The surface covered by the binder runs from a group of helices, across several loops, onto a set of strands. It belongs to a DUF4287 domain-containing protein from Devosia, and the binder is a 69-residue minibinder with three helices.

Target sequence: MPTKPFATDKYEEPTGRDWAAWLKFAEQEKLANLSHAEIAERFGKAGVSGWWAQNLTVAFEQHIGRRLPGQVGDSFRTQVNRTVPGGREAVAARWAEAHAGTRKIGGVAIDGPATTSDTPKRSYWRITLADGSKVQVAFEPRPGDKTMVNATIDRLGSAEAIEIAKAVWKELLGKL

Starting binder: DDEEDDADLRQITPGLDREELKQLEAKIIARGERAEARMEKADPARAARLFKRMSDLAEYLIEVRQLLQ

Co-folded model of the target and the binder:
């Protein structure tokens, strides 16, 4: 049986049934033939609150392949990461220095200056690109004097943009 | 319309620790419950926007819960 990413009781407490039982309900009611709103309504009629009916609906749509991973509304997000030698602050400084004069990434202009921040747990470097996408680079300490560098690219305009963004940022992280 | 800023939810990454993910999980659930409560009192246009907001929040909750496994 394929396992959804949730533990078995993640839906049981708030909705009264576990995920396997909801899948059986969805098959019996032929929910795959219905719109998002109609699916949520059917969960509601089965006794689920409006909020948890939305949760079941989204989970079901992902299960049947109607929602793409990384899709939130009409936009898309993706992530690329790489672990490199060096402490968090040194790696973040190398990144910031390497990109101090950068004006374009992947052929898209950077909109305004990069911003940085630090928390006790990690360092960040952030930009907005001229196409409206937003990038956050996080510098996460790892054992053995290493840093995991994660680039999160958000507000991409299409699913096709995900593959392009991954290639661009994999190359950039590879140069660290 | 009176939509909360979800910029903090766009920062969900595999690098977040378990405590951070649990805090985000709680935030998302609270926001979903507030949207539900507001929808019960809303005119149809606002109810439609809140309905969509709940679906967006559900996507974030699923992502956070996947990382918590």
């Amino acid at each position: 049986m394929p396992t959804k990413p949730f533990a078995t009781d993640k839906y049981e407490e708030p909705t009264g049934r576990d995920w396997a039982a909801w899948l059986k309900f969805a098959e019996q009611e032929k929910l795959a033939n219905l719109s998002h709103a109609e699916i949520a309504e059917r969960f509601g009629k089965a006794g689920v609150s409006g909020w948890w009916a939305q949760n079941l609906t989204v989970a079901f749509e992902q299960h049947i392949g109607r929602r793409l991973p990384g899709q939130v509304g009409d936009s898309f997000r993706t992530q690329v990461n790489r672990t490199v030698p060096g402490g968090r602050e040194a790696v973040a400084a190398r990144w910031a220095e390497a990109h101090a004069g950068t004006r374009k990434i992947g052929g898209v202009a950077i909109d305004g200056p990069a911003t940085t921040s630090d928390t006790p747990k990690r360092s960040y470097w952030r930009i907005t690109l001229a196409d409206g996408s937003k990038v956050q680079v996080a510098f996460e300490p790892r054992p053995g004097d290493k840093t995991m560098v994660n680039a999160t690219i958000d507000r991409l305009g299409s699913a096709e943009a995900i593959e392009i963004a991954k290639a661009v940022w994999k190359e950039l992280l590879g140069k660290l | 319309d009176d939509e909360e800023d979800d910029a903090d939810l766009r920062q969900i990454t595999p690098g977040l620790d378990r405590e951070e993910l649990k805090q985000l999980e709680a935030k998302i659930i609270a926001r979903g419950e507030r949207a539900e409560a507001r929808m019960e009192k809303a005119d149809p246009a606002r109810a439609a926007r809140l309905f969509k907001r709940m679906s967006d929040l559900a996507e974030y909750l699923i992502e956070v819960r996947q990382l918590l496994q």

Every structure and outcome here is an in silico prediction, drawn from a model's assessment of the interface rather than from measurement. Each variant is built on, and compared with, the best design so far, called the reference. All substitutions are in the binder.

In the binder's third helix, Lys52 only grazes target Gly73, while Ile62 rests against target Phe6, Val58, Ala59 and Gln62. Is Lys52Ile/Ile62Val likely to make the binder stickier? No, it is predicted to be far less sticky. Ile52 finds no lasting partner, and Val62 keeps only target Phe6. The shorter valine may underfill this largely nonpolar patch, though the two substitutions cannot be separated.

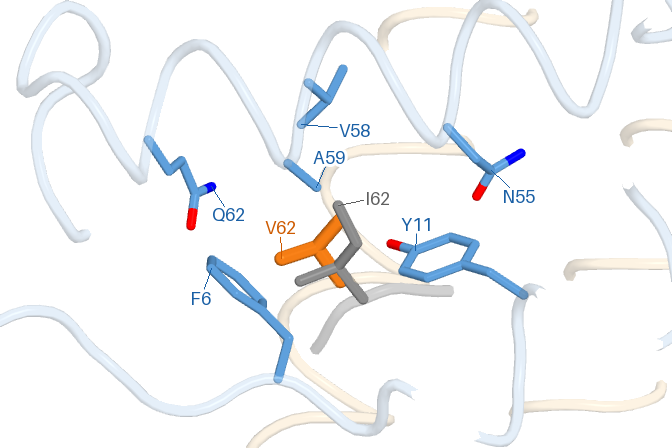
Ile62Val near target Phe6, Val58, Ala59 and Gln62, with the old side chain gray, the new one orange and target residues blue. Throughout, dashed lines are the polar contacts of just the one model drawn; the text goes by what most predictions agree on, which may be fewer bonds.

Phe51, also in the third helix, lies against target His36, Ala37, Ala40 and Gln54. Terminal Gln69 touches target Phe6 and hydrogen-bonds to the backbone of target Pro5. Could Phe51Trp/Gln69Met boost predicted binding? No, it stays about level. The tryptophan meets target Ala40, Gly50 and Gln54, and the methionine meets target Phe6 and Ala7, apparently exchanging old contacts for comparable ones.

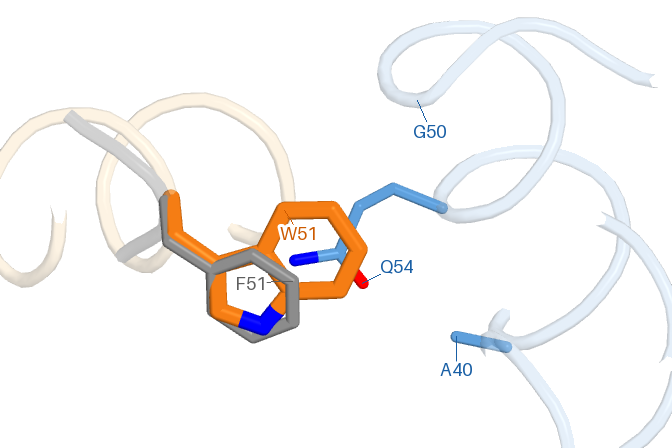
Phe51Trp with target Ala40, Gly50 and Gln54, the old binder overlaid on the new pose.

Glu36, in the second helix, sits on target Gly50 and Trp51 and hydrogen-bonds to the glycine's backbone. Gln66, in the third, skims target Pro5. Is the binder worse after Glu36Gln/Gln66Glu? No, it is predicted to bind about the same. Gln36 bonds to the backbone of both target residues, and Glu66 touches target Lys4. Position 36 seems able to do its job without a charge.

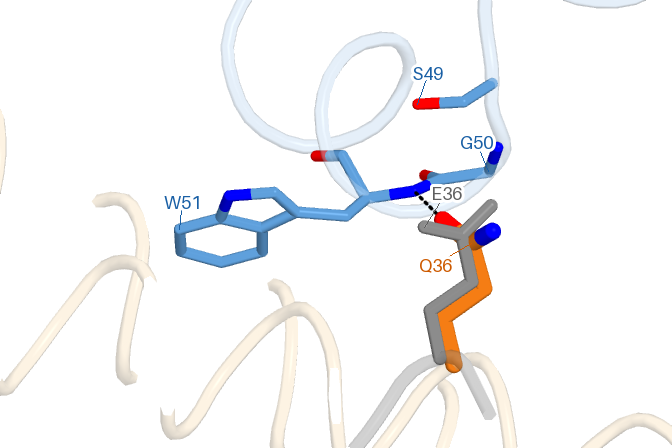
Glu36Gln beside target Ser49, Gly50 and Trp51.

In the loop after the first helix, Thr13 leans on target Asn150, and Pro14 hardly reaches target Gln79 and Asn150. Does Thr13Asn/Pro14Glu do anything to binding? Yes, it strengthens predicted binding, and this variant becomes the reference. Asn13 hydrogen-bonds to target Gln136, while Glu14 lies against target Gln79 and Asn150, bonding to the latter. These polar side chains plausibly suit the amide-rich strands, even though binder Arg10 loses its salt bridge to target Asp154.

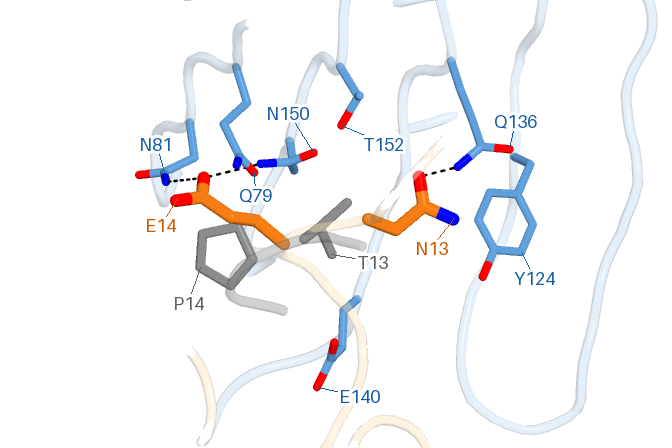
Thr13Asn/Pro14Glu facing target Gln79, Gln136 and Asn150.

Arg65, late in the third helix, touches target Ala7 and Lys10. Is Arg65Tyr likely to make the binder stickier? No, the prediction is essentially unchanged. The tyrosine still rests on target Lys10. Removing a positive charge near lysine looks attractive, but the position may mainly supply packing, which either side chain can provide.

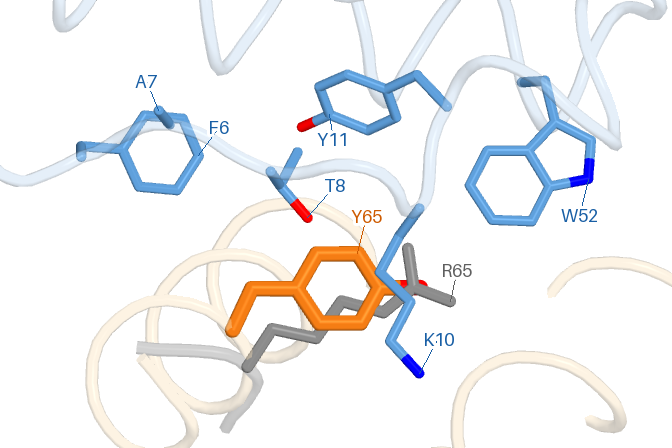
Arg65Tyr near target Ala7, Lys10 and Trp52.

Glu20, in the second helix, forms a salt bridge with target Arg122, and Phe51 still covers target His36, Ala37, Ala40 and Gln54. Could Glu20Gln/Phe51His raise the computed affinity? No, it is expected to reduce it. Gln20 has no stable contact, His51 merely brushes target Gln54, and the binder shifts position. Losing the charge pair could be responsible, as could the smaller, more polar ring.

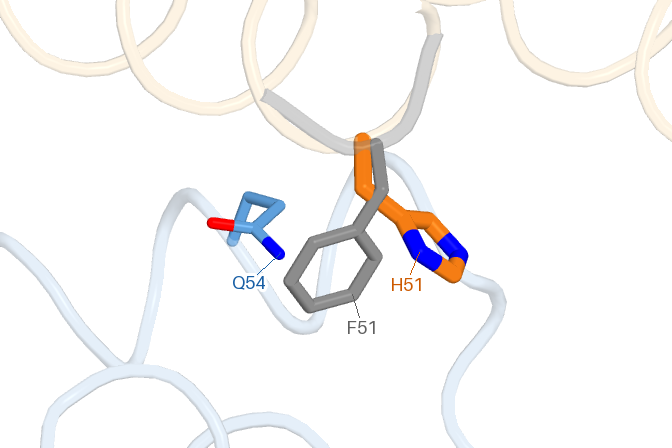
Phe51His beside target Gln54, the old binder overlaid on the new pose.

In the reference, Gln66 touches target Ala7. Does Gln66Asn leave a worse binder? No, modelled binding is about the same. The shorter amide meets target Phe6 and hydrogen-bonds to the backbone of target Ala7. A new hydrogen bond need not help, perhaps because it only replaces one with water.

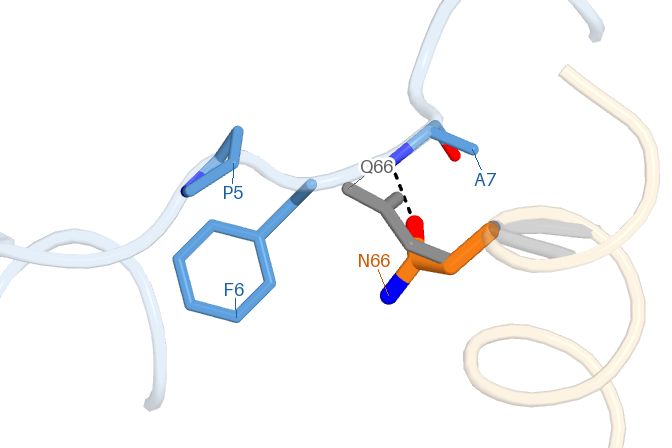
Gln66Asn with target Pro5, Phe6 and Ala7, the old binder overlaid on the new pose.

In the first helix, Arg10 now only grazes target Arg77, and Gln11 has no regular partner. Does Arg10Met/Gln11Asn affect binding at all? Yes, it is predicted to strengthen it, making this the new reference. Met10 lies on target Gln136 and Thr152 and makes backbone hydrogen bonds with target Arg77, Gln79 and Thr152. Asn11 bonds to target Asn150. An uncharged side chain may let this segment settle closer to the strands, although neither substitution is tested alone.

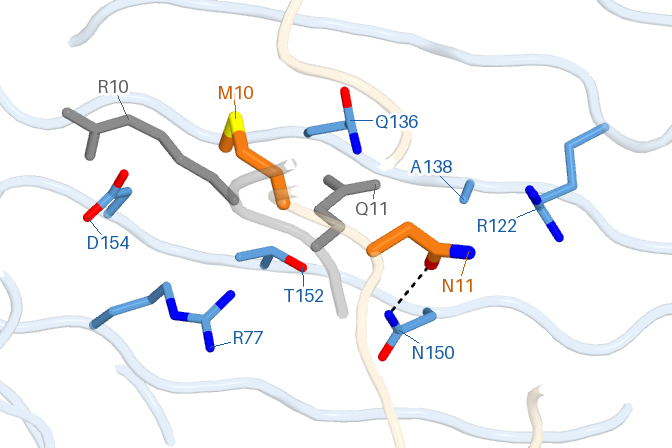
Arg10Met/Gln11Asn near target Arg77, Gln136, Asn150 and Thr152, the old binder overlaid on the new pose.

Glu20 now pairs with target Lys121 and Arg122, while Ala58, midway along the third helix, nestles against target Asn55 and Val58. Is Glu20Asp/Ala58Gln likely to make the binder stickier? No, it is expected to be far less sticky. The model cannot place the binder with confidence, so there are no new contacts to read. Aspartate might fall short of its partners, or glutamine might crowd the target helix.

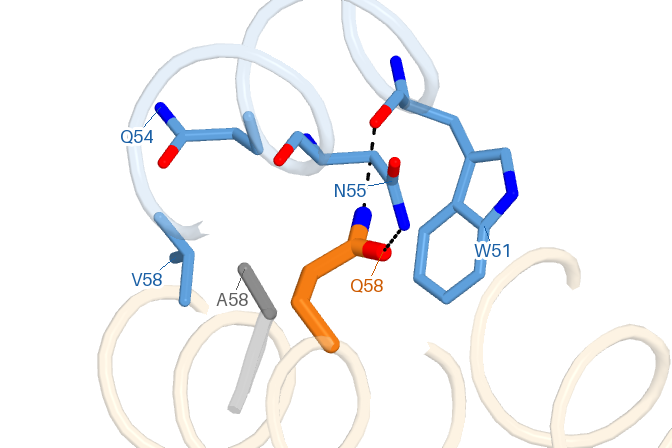
Ala58Gln with target Trp51, Gln54, Asn55 and Val58.

Loop residue Leu16 skims target Arg122 and Glu140, and Arg65 rests on the like-charged target Lys10. Could Leu16Glu/Arg65Lys boost modelled binding? No, predicted binding drops sharply. Glu16 scarcely reaches target Asn81, Lys65 stays on target Lys10, and binder Ala7, Met10 and Glu20 each lose a contact. Since position 65 tolerates tyrosine, suspicion falls on Leu16, which may brace the loop.

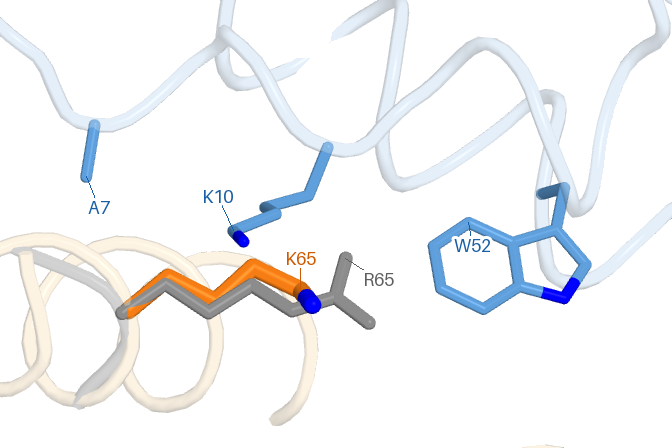
Arg65Lys near target Ala7, Lys10 and Trp52, the old binder overlaid on the new pose.

Ala58 presents just a methyl group to target Asn55 and Val58. Is the binder worse after Ala58Arg? Yes, it is predicted to bind far worse, and no reliable pose emerges. Here the substitution stands alone, suggesting that a long, charged side chain cannot fit where the helices meet.

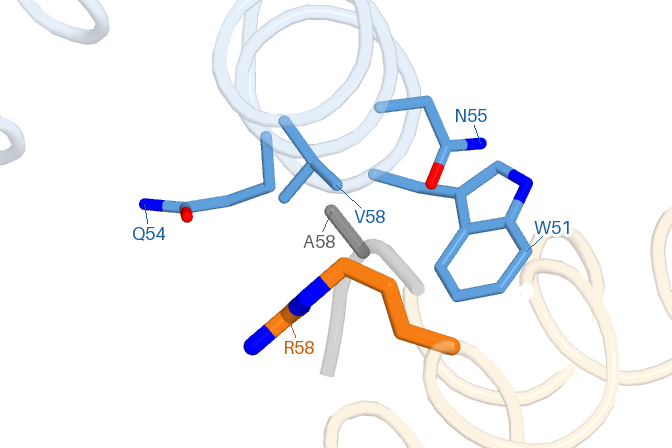
Ala58Arg with target Trp51, Gln54, Asn55 and Val58.

Glu25, in the second helix, forms a salt bridge with target Lys10. Glu59, in the third, forms one with target Arg67 and touches target Val58 and Val72. Does Glu25Gln/Glu59Lys do anything to binding? Yes, it greatly weakens predicted binding. Gln25 loses its partner, while Lys59 keeps the valine contacts but brings a positive charge against target Arg67. That repulsion and the loss at position 25 may both contribute.

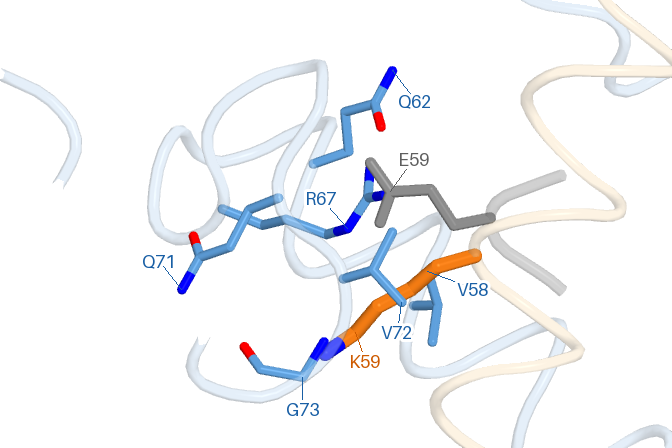
Glu59Lys near target Val58, Arg67 and Val72.

Asp8, in the first helix, lightly touches target Tyr124, and Leu16 has only its glancing contacts with target Arg122 and Glu140. Is Asp8Gln/Leu16Ala likely to make the binder stickier? No, it is predicted to be less sticky. Gln8 settles on target Arg122 and Tyr124, but Ala16 holds nothing, and binder Ala7 and Met10 let go of target Gln136. This again fits a structural role for Leu16, without proving it.

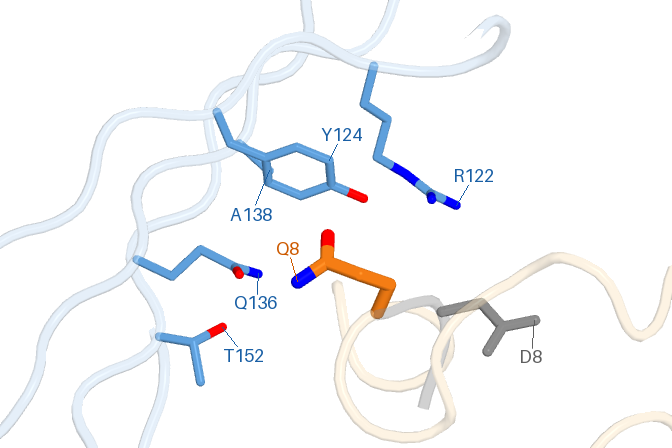
Asp8Gln beside target Arg122, Tyr124 and Gln136.

Asn11 hydrogen-bonds to target Asn150, and Ala58 abuts target Asn55 and Val58. Could Asn11Ser/Ala58Ser improve predicted affinity? No, the computed affinity falls. Ser11 only brushes target Gln79, while Ser58 keeps the packing and adds hydrogen bonding to target Asn55. Serine evidently fits, but its bonding may not repay the cost of burying a hydroxyl or the loss at position 11.

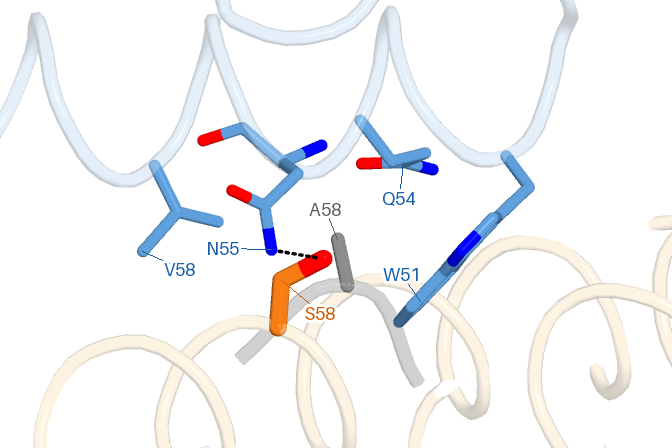
Ala58Ser with target Trp51, Gln54, Asn55 and Val58.

The reference still has Ala58 against target Asn55 and Val58. Does Ala58Phe make a worse binder? Yes, the prediction is far worse, with no trustworthy placement on the target. Phenylalanine is nonpolar like alanine, so bulk is the likeliest problem, as it may also be for glutamine and arginine.

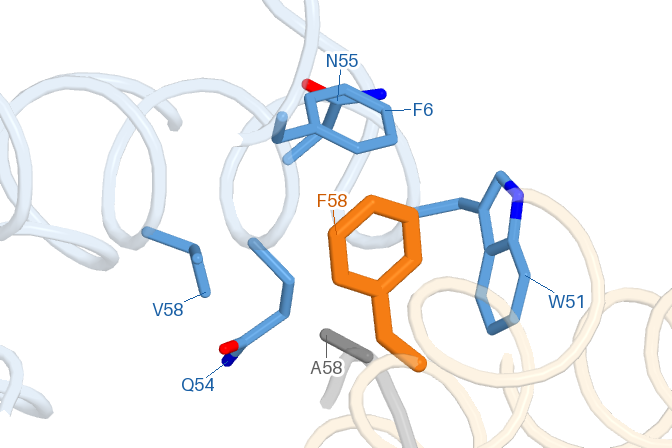
Ala58Phe among target Phe6, Trp51, Asn55 and Val58.

Next door, Glu59 touches target Val58 and Val72 and pairs with target Arg67. Does Glu59Ser change binding at all? Yes, it strengthens predicted binding, and the variant becomes the reference. Ser59 touches only target Val72, while binder Met10 gains contacts with target Lys134, Val135 and Gln136. The local contacts do not explain the improvement. Perhaps a small, neutral residue sits more easily among the valines than a long, charged one of either sign.

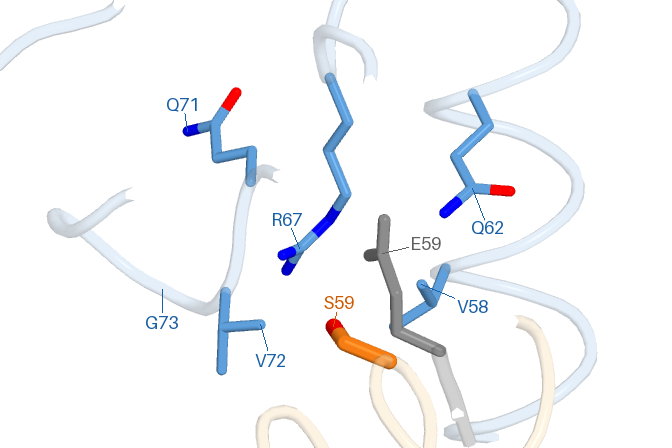
Glu59Ser near target Val58, Arg67 and Val72.

Asn11 now hydrogen-bonds to target Gln136, and Arg65 lies on target Lys10 and Trp52. Is Asn11Phe/Arg65Tyr likely to make the binder stickier? No, it is expected to be about as sticky as before. Phe11 spreads over target Lys134, Val135, Gln136 and Thr152, and Tyr65 meets target Phe6 and Lys10. Binder Met10 loses contact with target Val135 and its bond to target Gln136, so the ring may simply take over its neighbor's role.

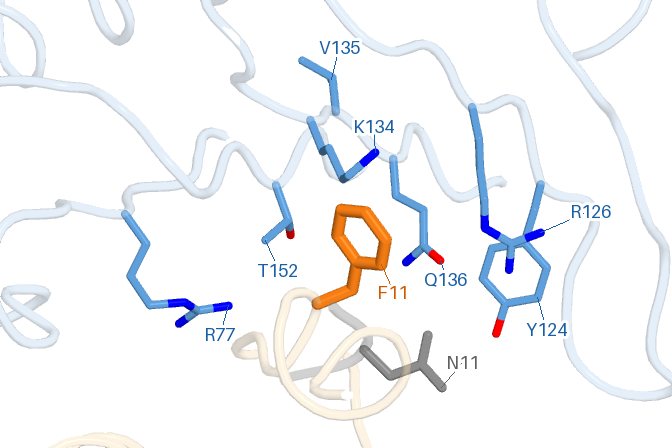
Asn11Phe against target Lys134, Val135, Gln136 and Thr152.

The best design therefore carries Arg10Met/Gln11Asn/Thr13Asn/Pro14Glu/Glu59Ser. It is predicted to bind far better than the starting binder, with a confidently modelled interface.

Final binder: DDEEDDADLMNINEGLDREELKQLEAKIIARGERAEARMEKADPARAARLFKRMSDLASYLIEVRQLLQ

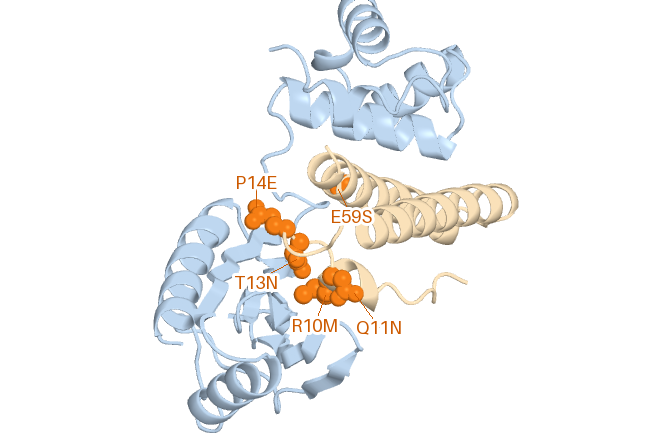
The final complex, with the target pale blue, the binder pale orange and side chains that differ from the start as orange spheres.

Against the target's helices, the predictions favor a close, mostly nonpolar fit from the binder's third helix: phenylalanine or tryptophan at 51, alanine at 58 and isoleucine at 62. Met54, Leu57 and Leu61 also pack on target Trp51, but are never varied. At 59, small, neutral serine is preferred even at the cost of a salt bridge. Against the strands, the predictions favor methionine at 10, asparagine or phenylalanine at 11, and asparagine and glutamate at 13 and 14, all on the evidence of paired substitutions.

With the same caution, they favor keeping Leu16, Glu20 facing target Lys121 and Arg122, and Glu25. Positions 36, 65, 66 and 69 appear more forgiving. The clearest thing to avoid is bulk at 58, followed by a positive charge at 59 beside target Arg67 and smaller side chains at 51 and 62.